# Side-chain requirements of a minibinder against a bacterial response regulator

The site considered here, on a probable two-component response regulator from bacteria, mixes nonpolar and charged side chains across helices and adjoining loops. A binder has to displace water from this uneven surface while compensating any polar group that it buries. The candidate is a 63-residue minibinder with three helices.

Target sequence: MIRILLLDDHAVVRTGYRRLIDAEPGLQVVAEAATADEAYACVVGGGIDVAVVDLSLRGASGIEAIRRMLARDPGLRVLVLSMHDSPGYATQAMRAGALGYLTKNSEPDEMLDAIRAVAAGRRVLSAEIAQALAGAALDGEQLLTRLTPREFEVLRMAASGEPAACIADRMHLSQKTVLNHLSAIRQKLDADNDFKLLRLAARHGLVDLGAEAMC

Starting binder sequence: PSKREMARILAELLIMEDDGLFDEADKRIMAEYVRIFEEDYENYREYKRLFLEFVVEVDRARQ

Folding the sequences together gives this model.
């Protein structure tokens, strides 16, 4: 029996995934979470083999959620389901410790097969993601792959307009540490001012002007 | 120029840099606007928000 945690902030979507998974022999959803903090609490409670994580969470903390859960339970296996098909998102999720990355365009049977593969410790990428990663390598567009997962999350939050103090609070870091990450990001991306950094983030689809962080 | 106009001009300059249409005069203008925005601490966050609005609009139109 593979015991599954679902992390998705859309209740209808999460219910649909639960029905698909629970109908399969040998798979069972044992926990559901709408937020990263709820998912972490589920992992602390134990009894989870695979976490199916939606990076389309409001608040832009999905990659840090993966890191936190795996730090708490290194034996946890993580499969990402995401609307983001960019190689930057996929690379950063895999660097955070995810074993699989599928787009939400994937067929239900592909998701179920990926859950079994990830539970067995195998790496899985949807064909769309694998092709996007190959294309980025051929085009030489690997800019965001230079970032650590923590730097990537800091960039995402900064590009959404979050002040460093808010980023620090959400990531459980000091404000000084967040500013050091921003400095390292600027050096790695050859961005000699904040506006060049913001332009790069927007070009790579990291900016979400519709979501304002309340801090 | 208004804060909105300056943010739009800066966004256009950075898009020109991406497209390879960026010369030394453009470089100087960009550096001056960045300096103005950074020195206007009270409005710095507003400049960044307006700037982001323009670059997101342009990226959508170019898809």
């Amino acid at each position: 029996m593979i015991r599954i945690l679902l992390l998705d902030d859309h209740a209808v979507v999460r219910t649909g995934y639960r029905r698909l998974i629970d109908a399969e022999p040998g798979l069972q959803v044992v926990a559901e979470a709408a937020t990263a903090d709820e998912a972490y609490a589920c992992v602390v409670g134990g009894g989870i083999d695979v976490a199916v994580v939606d990076l389309s969470l409001r608040g832009a903390s999905g990659i840090e959620a993966i890191r936190r859960m795996l730090a708490r339970d290194p034996g946890l296996r993580v499969l990402v389901l995401s609307m983001h098909d960019s190689p930057g998102y996929a690379t950063q999720a895999m660097r955070a410790g995810a074993l699989g990355y599928l787009t939400k365009n994937s067929e239900p049977d592909e998701m179920l097969d990926a859950i079994r593969a990830v539970a067995a410790g195998r790496r899985v990428l949807s064909a769309e993601i694998a092709q996007a990663l190959a294309g980025a390598a051929l085009d030489g567009e690997q800019l965001l792959t230079r970032l650590t997962p923590r730097e990537f999350e800091v960039l995402r939050m900064a590009a959404s307009g979050e002040p460093a103090a808010c980023i620090a609070d959400r990531m459980h870091l000091s404000q000084k540490t967040v500013l050091n990450h921003l400095s390292a990001i600027r050096q790695k991306l050859d961005a000699d001012n904040d506006f060049k950094l913001l332009r790069l983030a927007a070009r790579h689809g990291l900016v979400d002007l519709g979501a304002e962080a309340m801090c | 120029p208004s804060k909105r106009e300056m943010a739009r001009i800066l966004a256009e300059l950075l898009i020109m840099e991406d497209d390879g249409l960026f010369d030394e005069a453009d470089k100087r203008i960009m550096a001056e606007y960045v300096r103005i925005f950074e020195e206007d601490y009270e409005n710095y966050r507003e400049y960044k928000r307006l700037f982001l609005e323009f670059v997101v609009e342009v990226d959508r139109a170019r898809q």

All structures and effects on binding are computational judgements drawn from a modelled interface, not measurements. Each mutant is made from and compared with the template, the best binder up to that point. Mutations always refer to the binder.

## 1. Y47A

Y47A gives a poorer predicted binder than the starting design, which remains the template. The mutation removes an aromatic ring from helix 3. Neither protein can be placed reliably on the target, so contacts do not explain the difference.

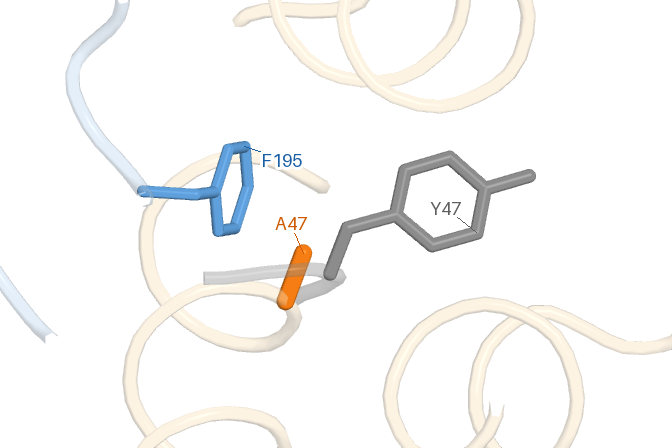
Y47A near target F195, with the old side chain in gray, the new one in orange and target residues in blue. These views use one predicted model apiece and draw its polar contacts as dashes; the text counts only contacts that most of the models share.

## 2. L52E and D59N

The L52E/D59N mutant is expected to be a weaker binder and is set aside. Both mutations lie in helix 3, where one puts a charge in place of a nonpolar side chain and the other neutralizes an acid. The binding mode is uncertain before and after, and their effects cannot be separated.

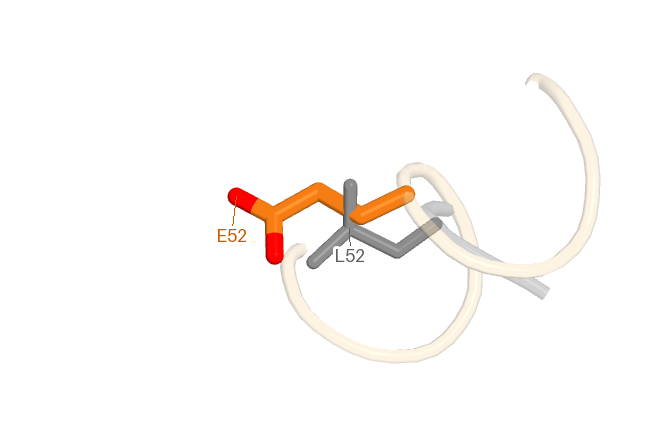
L52E, with the old binder laid onto the new pose and no target residue near enough to draw.

## 3. K48T and R62V

Combining K48T with R62V yields a poorer predicted binder, leaving the template unchanged. Long basic residues in helix 3 give way to short, β-branched ones, which generally favor helices less. That may contribute, but there is no dependable pose from which to judge.

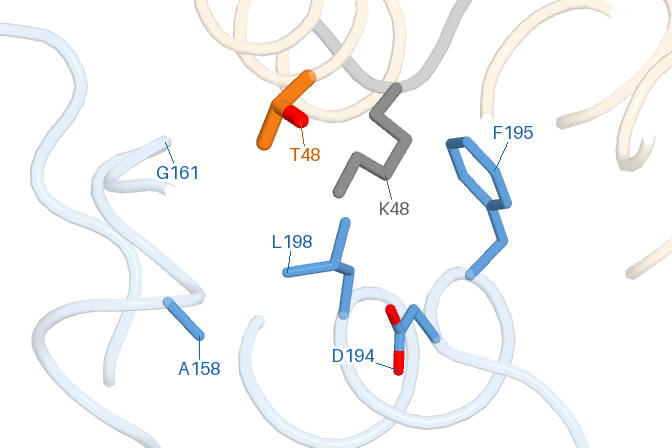
K48T with target A158, G161, D194, F195 and L198.

## 4. Y44K and F51Y

With Y44K and F51Y, the design is expected to be a weaker binder, and neither mutation is kept. Helix 3 becomes more polar, as one ring is replaced by lysine and another acquires a hydroxyl. Its position on the target remains unresolved, so no particular contact can be blamed.

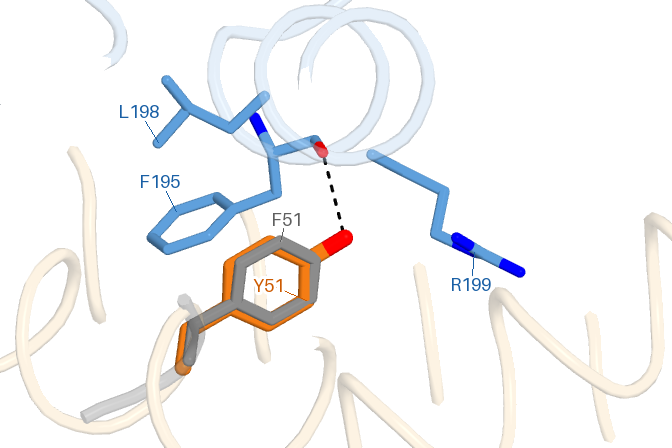
F51Y with target F195, L198 and R199.

## 5. R45D

R45D produces a better predicted binder and becomes the template. The complex now adopts a well-defined pose, in which D45 of binder helix 3 rests against P163 in a target loop. A short side chain may fit beside this loop more easily than arginine does. D45 forms no salt bridge, so direct charge pairing is not an evident cause.

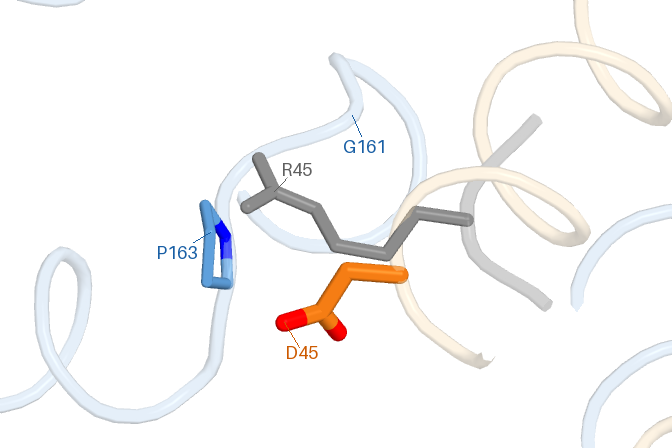
R45D beside target G161 and P163.

## 6. D18E and E53Y

The mutant carrying D18E and E53Y is expected to be a much weaker binder and is discarded. In the template, D18 of helix 1 forms salt bridges with target R199 and R203, while E53 of helix 3 lies against target L209. The mutant has no reliable pose. Glutamate retains the charge but may misplace it, or tyrosine may be too bulky beside target L209.

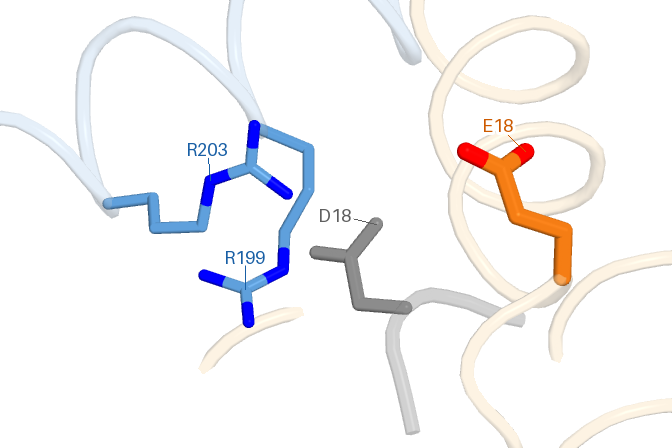
D18E laid onto the template's pose, with target R199 and R203.

## 7. E17D and R49P

E17D together with R49P makes a far poorer predicted binder, and the template stands. Beforehand, binder E17 pairs with target K196 and binder R49 grazes target G161; afterwards, the placement is uncertain. Proline lacks a backbone amide hydrogen and plausibly disrupts helix 3, although shortening the acid in helix 1 may also contribute.

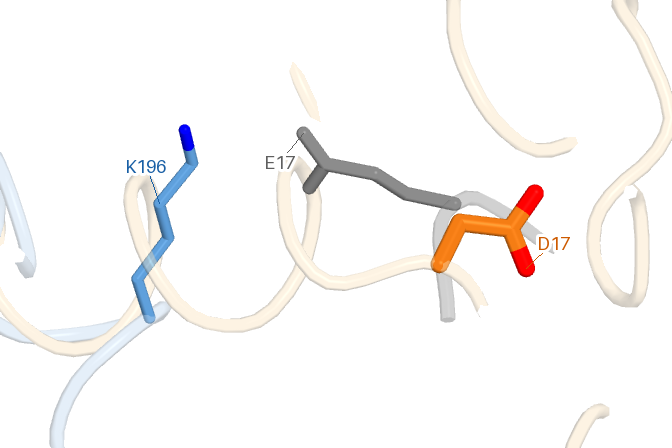
E17D laid onto the template's pose, with target K196.

## 8. D59H

D59H alone is expected to make a much weaker binder and is not retained. D59, in binder helix 3, forms a salt bridge with target R199, and with histidine there the complex no longer has a clear pose. Histidine is larger and mostly uncharged at neutral pH, which suggests that a carboxylate facing this arginine helps to hold the binder in place.

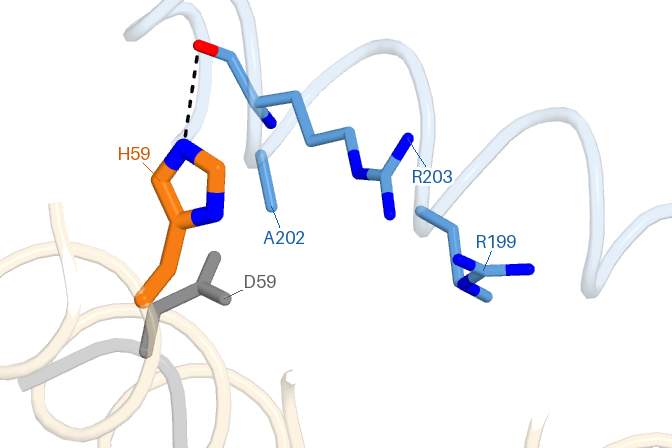
D59H with target R199, A202 and R203.

## 9. I15V and E38D

The I15V/E38D mutant is a poorer predicted binder, so the template is unchanged. In helix 1, valine still meets target R199, as isoleucine does. In helix 2, the shorter acid loses a marginal contact with target N193, and elsewhere binder V55 parts from target A202. Trimming these side chains may loosen the fit, though neither mutation is tested alone.

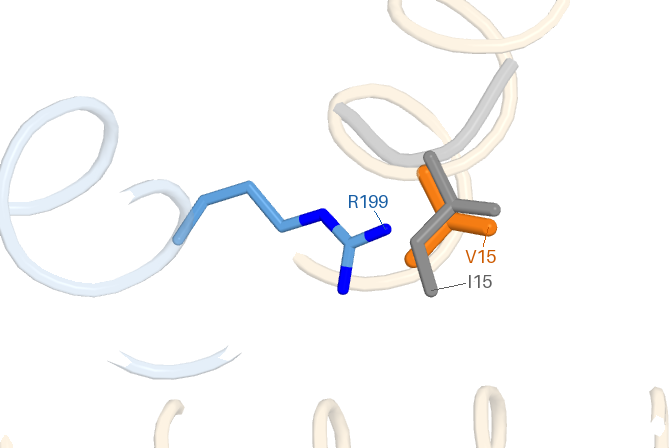
I15V beside target R199.

## 10. F51A and V58I

F51A with V58I is expected to give a stronger binder, and both helix 3 mutations enter the template. Binder F51 contacts target F195, L198 and R199, whereas alanine reaches only F195. Position 58 has no persistent target contact with either side chain.

Elsewhere, binder K48 gains packing and a salt bridge with target D194, and binder D18 settles against target R199, while binder V55 loses contact with target R199 and A202. The new interactions may outweigh the lost packing, or isoleucine may benefit the binder's own fold. Neither mutation can be credited individually.

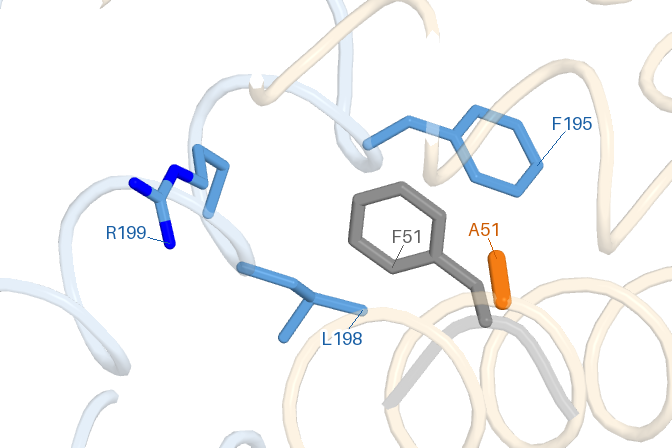
F51A with target F195, L198 and R199.

## 11. E17D and L52M

Introducing E17D and L52M gives a poorer predicted binder, which is dropped. The shortened acid keeps its salt bridge to target K196. Binder L52, in helix 3, sits among target A159, L198, V207 and L209; methionine retains L198 and L209 but exchanges the others for R199. That arginine also gains contact with binder V55 and loses it with binder I15. Branched leucine may fill this nonpolar patch better than flexible methionine, although a cost from E17D is not excluded.

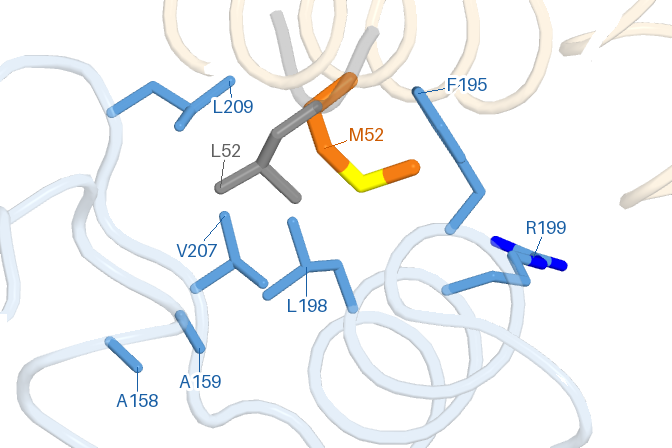
L52M with target A158, A159, F195, L198, R199, V207 and L209.

## 12. M16R and A51F

The M16R/A51F mutant is a far better predicted binder and takes over as the template. The restored ring at binder position 51 covers target L198 as well as F195, while binder V56 loses contact with target V207. Position 16, in helix 1, makes no lasting target contact as either methionine or arginine.

Greater nonpolar burial is a plausible benefit, but it cannot be the whole account. This design also ranks above mutant 5, which already has F51 and differs only in lacking M16R and V58I. That pair therefore appears helpful in a way that direct contacts do not explain.

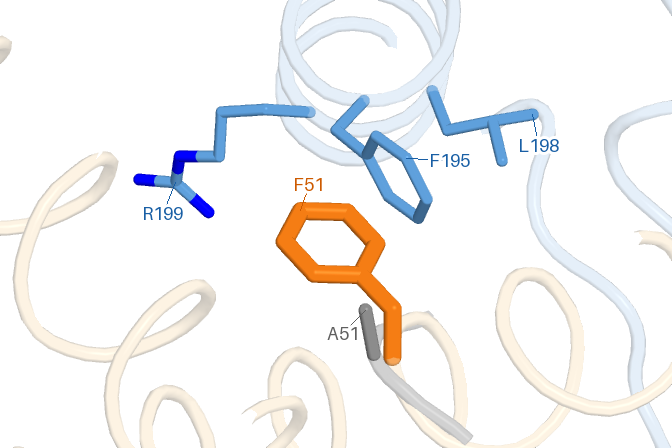
A51F with target F195, L198 and R199.

## 13. D18Y and D59Y

D18Y plus D59Y is expected to yield a much weaker binder, and both aspartates stay. In the template, D18 pairs with target R199 and R203, and D59 reaches the same R199 from helix 3. With tyrosines, no trustworthy pose emerges. Bulky neutral rings cannot replace these salt bridges, and the result agrees with the need for negative charge inferred from D59H.

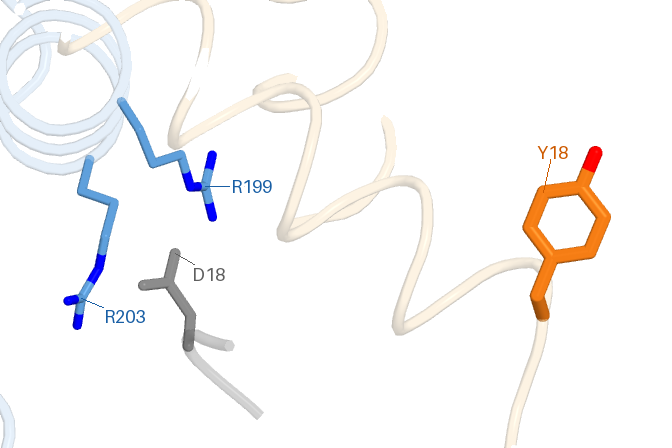
D18Y laid onto the template's pose, with target R199 and R203.

## 14. V34I and D45F

The combination of V34I and D45F is a far poorer predicted binder and is not carried forward. In helix 2, binder V34 contacts target N193 and F195, but isoleucine keeps only N193. Phenylalanine at position 45 spreads over target G161, E162 and P163, where aspartate meets just P163. Binder F51 and V56 also gain contacts, with target R199 and V207 respectively.

Broader contact thus need not mean a better fit. The ring may crowd the loop, or the lost packing against target F195 may be costly.

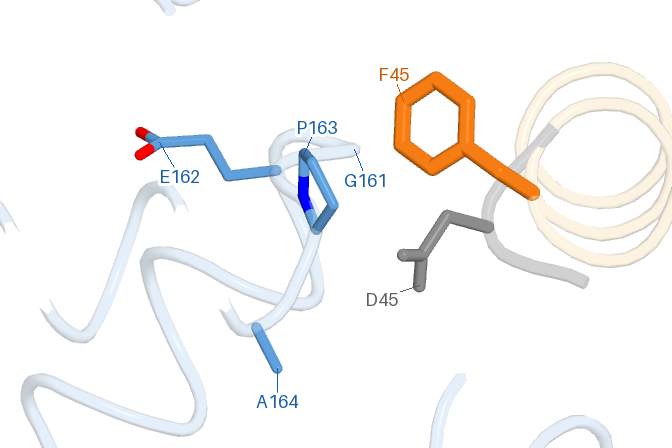
D45F with target G161, E162, P163 and A164.

## 15. R49E and F51N

With R49E and F51N, a much weaker binder is expected, and the template is retained. Binder R49 donates a hydrogen bond to the backbone of target S160, and binder F51 lies against target F195 and L198. The mutant cannot be positioned with confidence. A glutamate side chain cannot donate that bond, and asparagine is a polar substitute on a nonpolar surface, so either could be responsible.

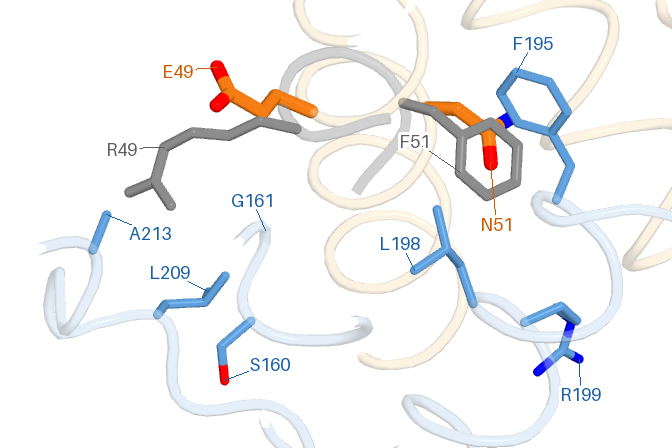
F51N and R49E with target S160, G161, F195, L198, R199, L209 and A213.

## 16. E38D and D45R

Pairing E38D with D45R results in a far poorer predicted binder, and neither is adopted. Binder position 38 again loses its slight contact with target N193, and R45 only brushes target G161 and P163. Along binder helix 3, Y44 loses packing with target D194, R49 its hydrogen bond to target S160, and L52 its contact with target A159. Together with mutant 5, this suggests that arginine at position 45 unsettles the helix on the target, although E38D may share the cost.

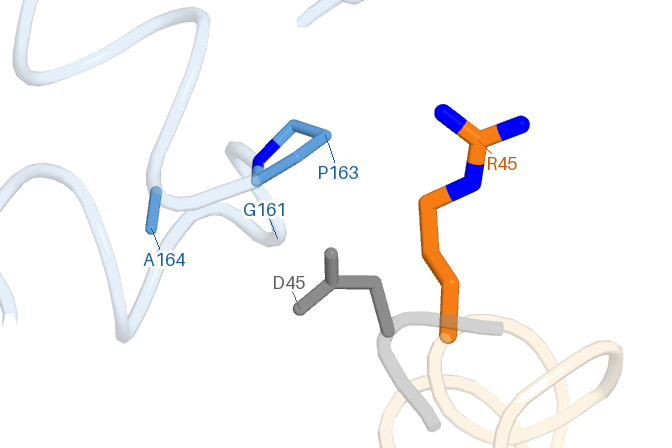
D45R with target G161, P163 and A164.

## The resulting design and the target's preferences

The best design overall is mutant 12, a far better predicted binder than the start, with a confidently modelled interface. It carries M16R, R45D and V58I, and position 51 is back to its original phenylalanine.

Final binder sequence: PSKREMARILAELLIREDDGLFDEADKRIMAEYVRIFEEDYENYDEYKRLFLEFVVEIDRARQ

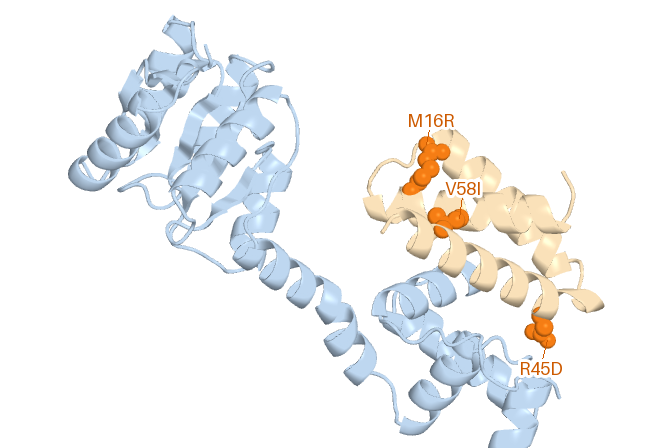
The whole final complex, with the target in pale blue, the binder in pale orange and side chains that differ from the start as orange spheres.

The predictions favor a nonpolar center built around target F195, which binder L10, L14, V34, F37, Y44 and F51 approach from all three helices. Phenylalanine at position 51 also covers target L198, although alanine is tolerated alongside V58I. Leucine at position 52 suits the patch formed by target A159, L198, V207 and L209.

Around this center, they favor complementary polar groups. Binder D18 and D59 face target R199, with D18 also reaching target R203; binder E17 pairs with target K196; and binder K48 and Y44 engage target D194. Near the target loop, the preferred residues are a compact aspartate at binder position 45, against target P163, and a hydrogen-bond donor at position 49 for the backbone of target S160.

Single mutations argue most directly against arginine at binder position 45 and histidine at 59. Paired mutations suggest, less certainly, avoiding a large ring at 45, longer or neutral replacements for D18, proline or an acid at 49, polar residues at 51, and glutamate or methionine at 52.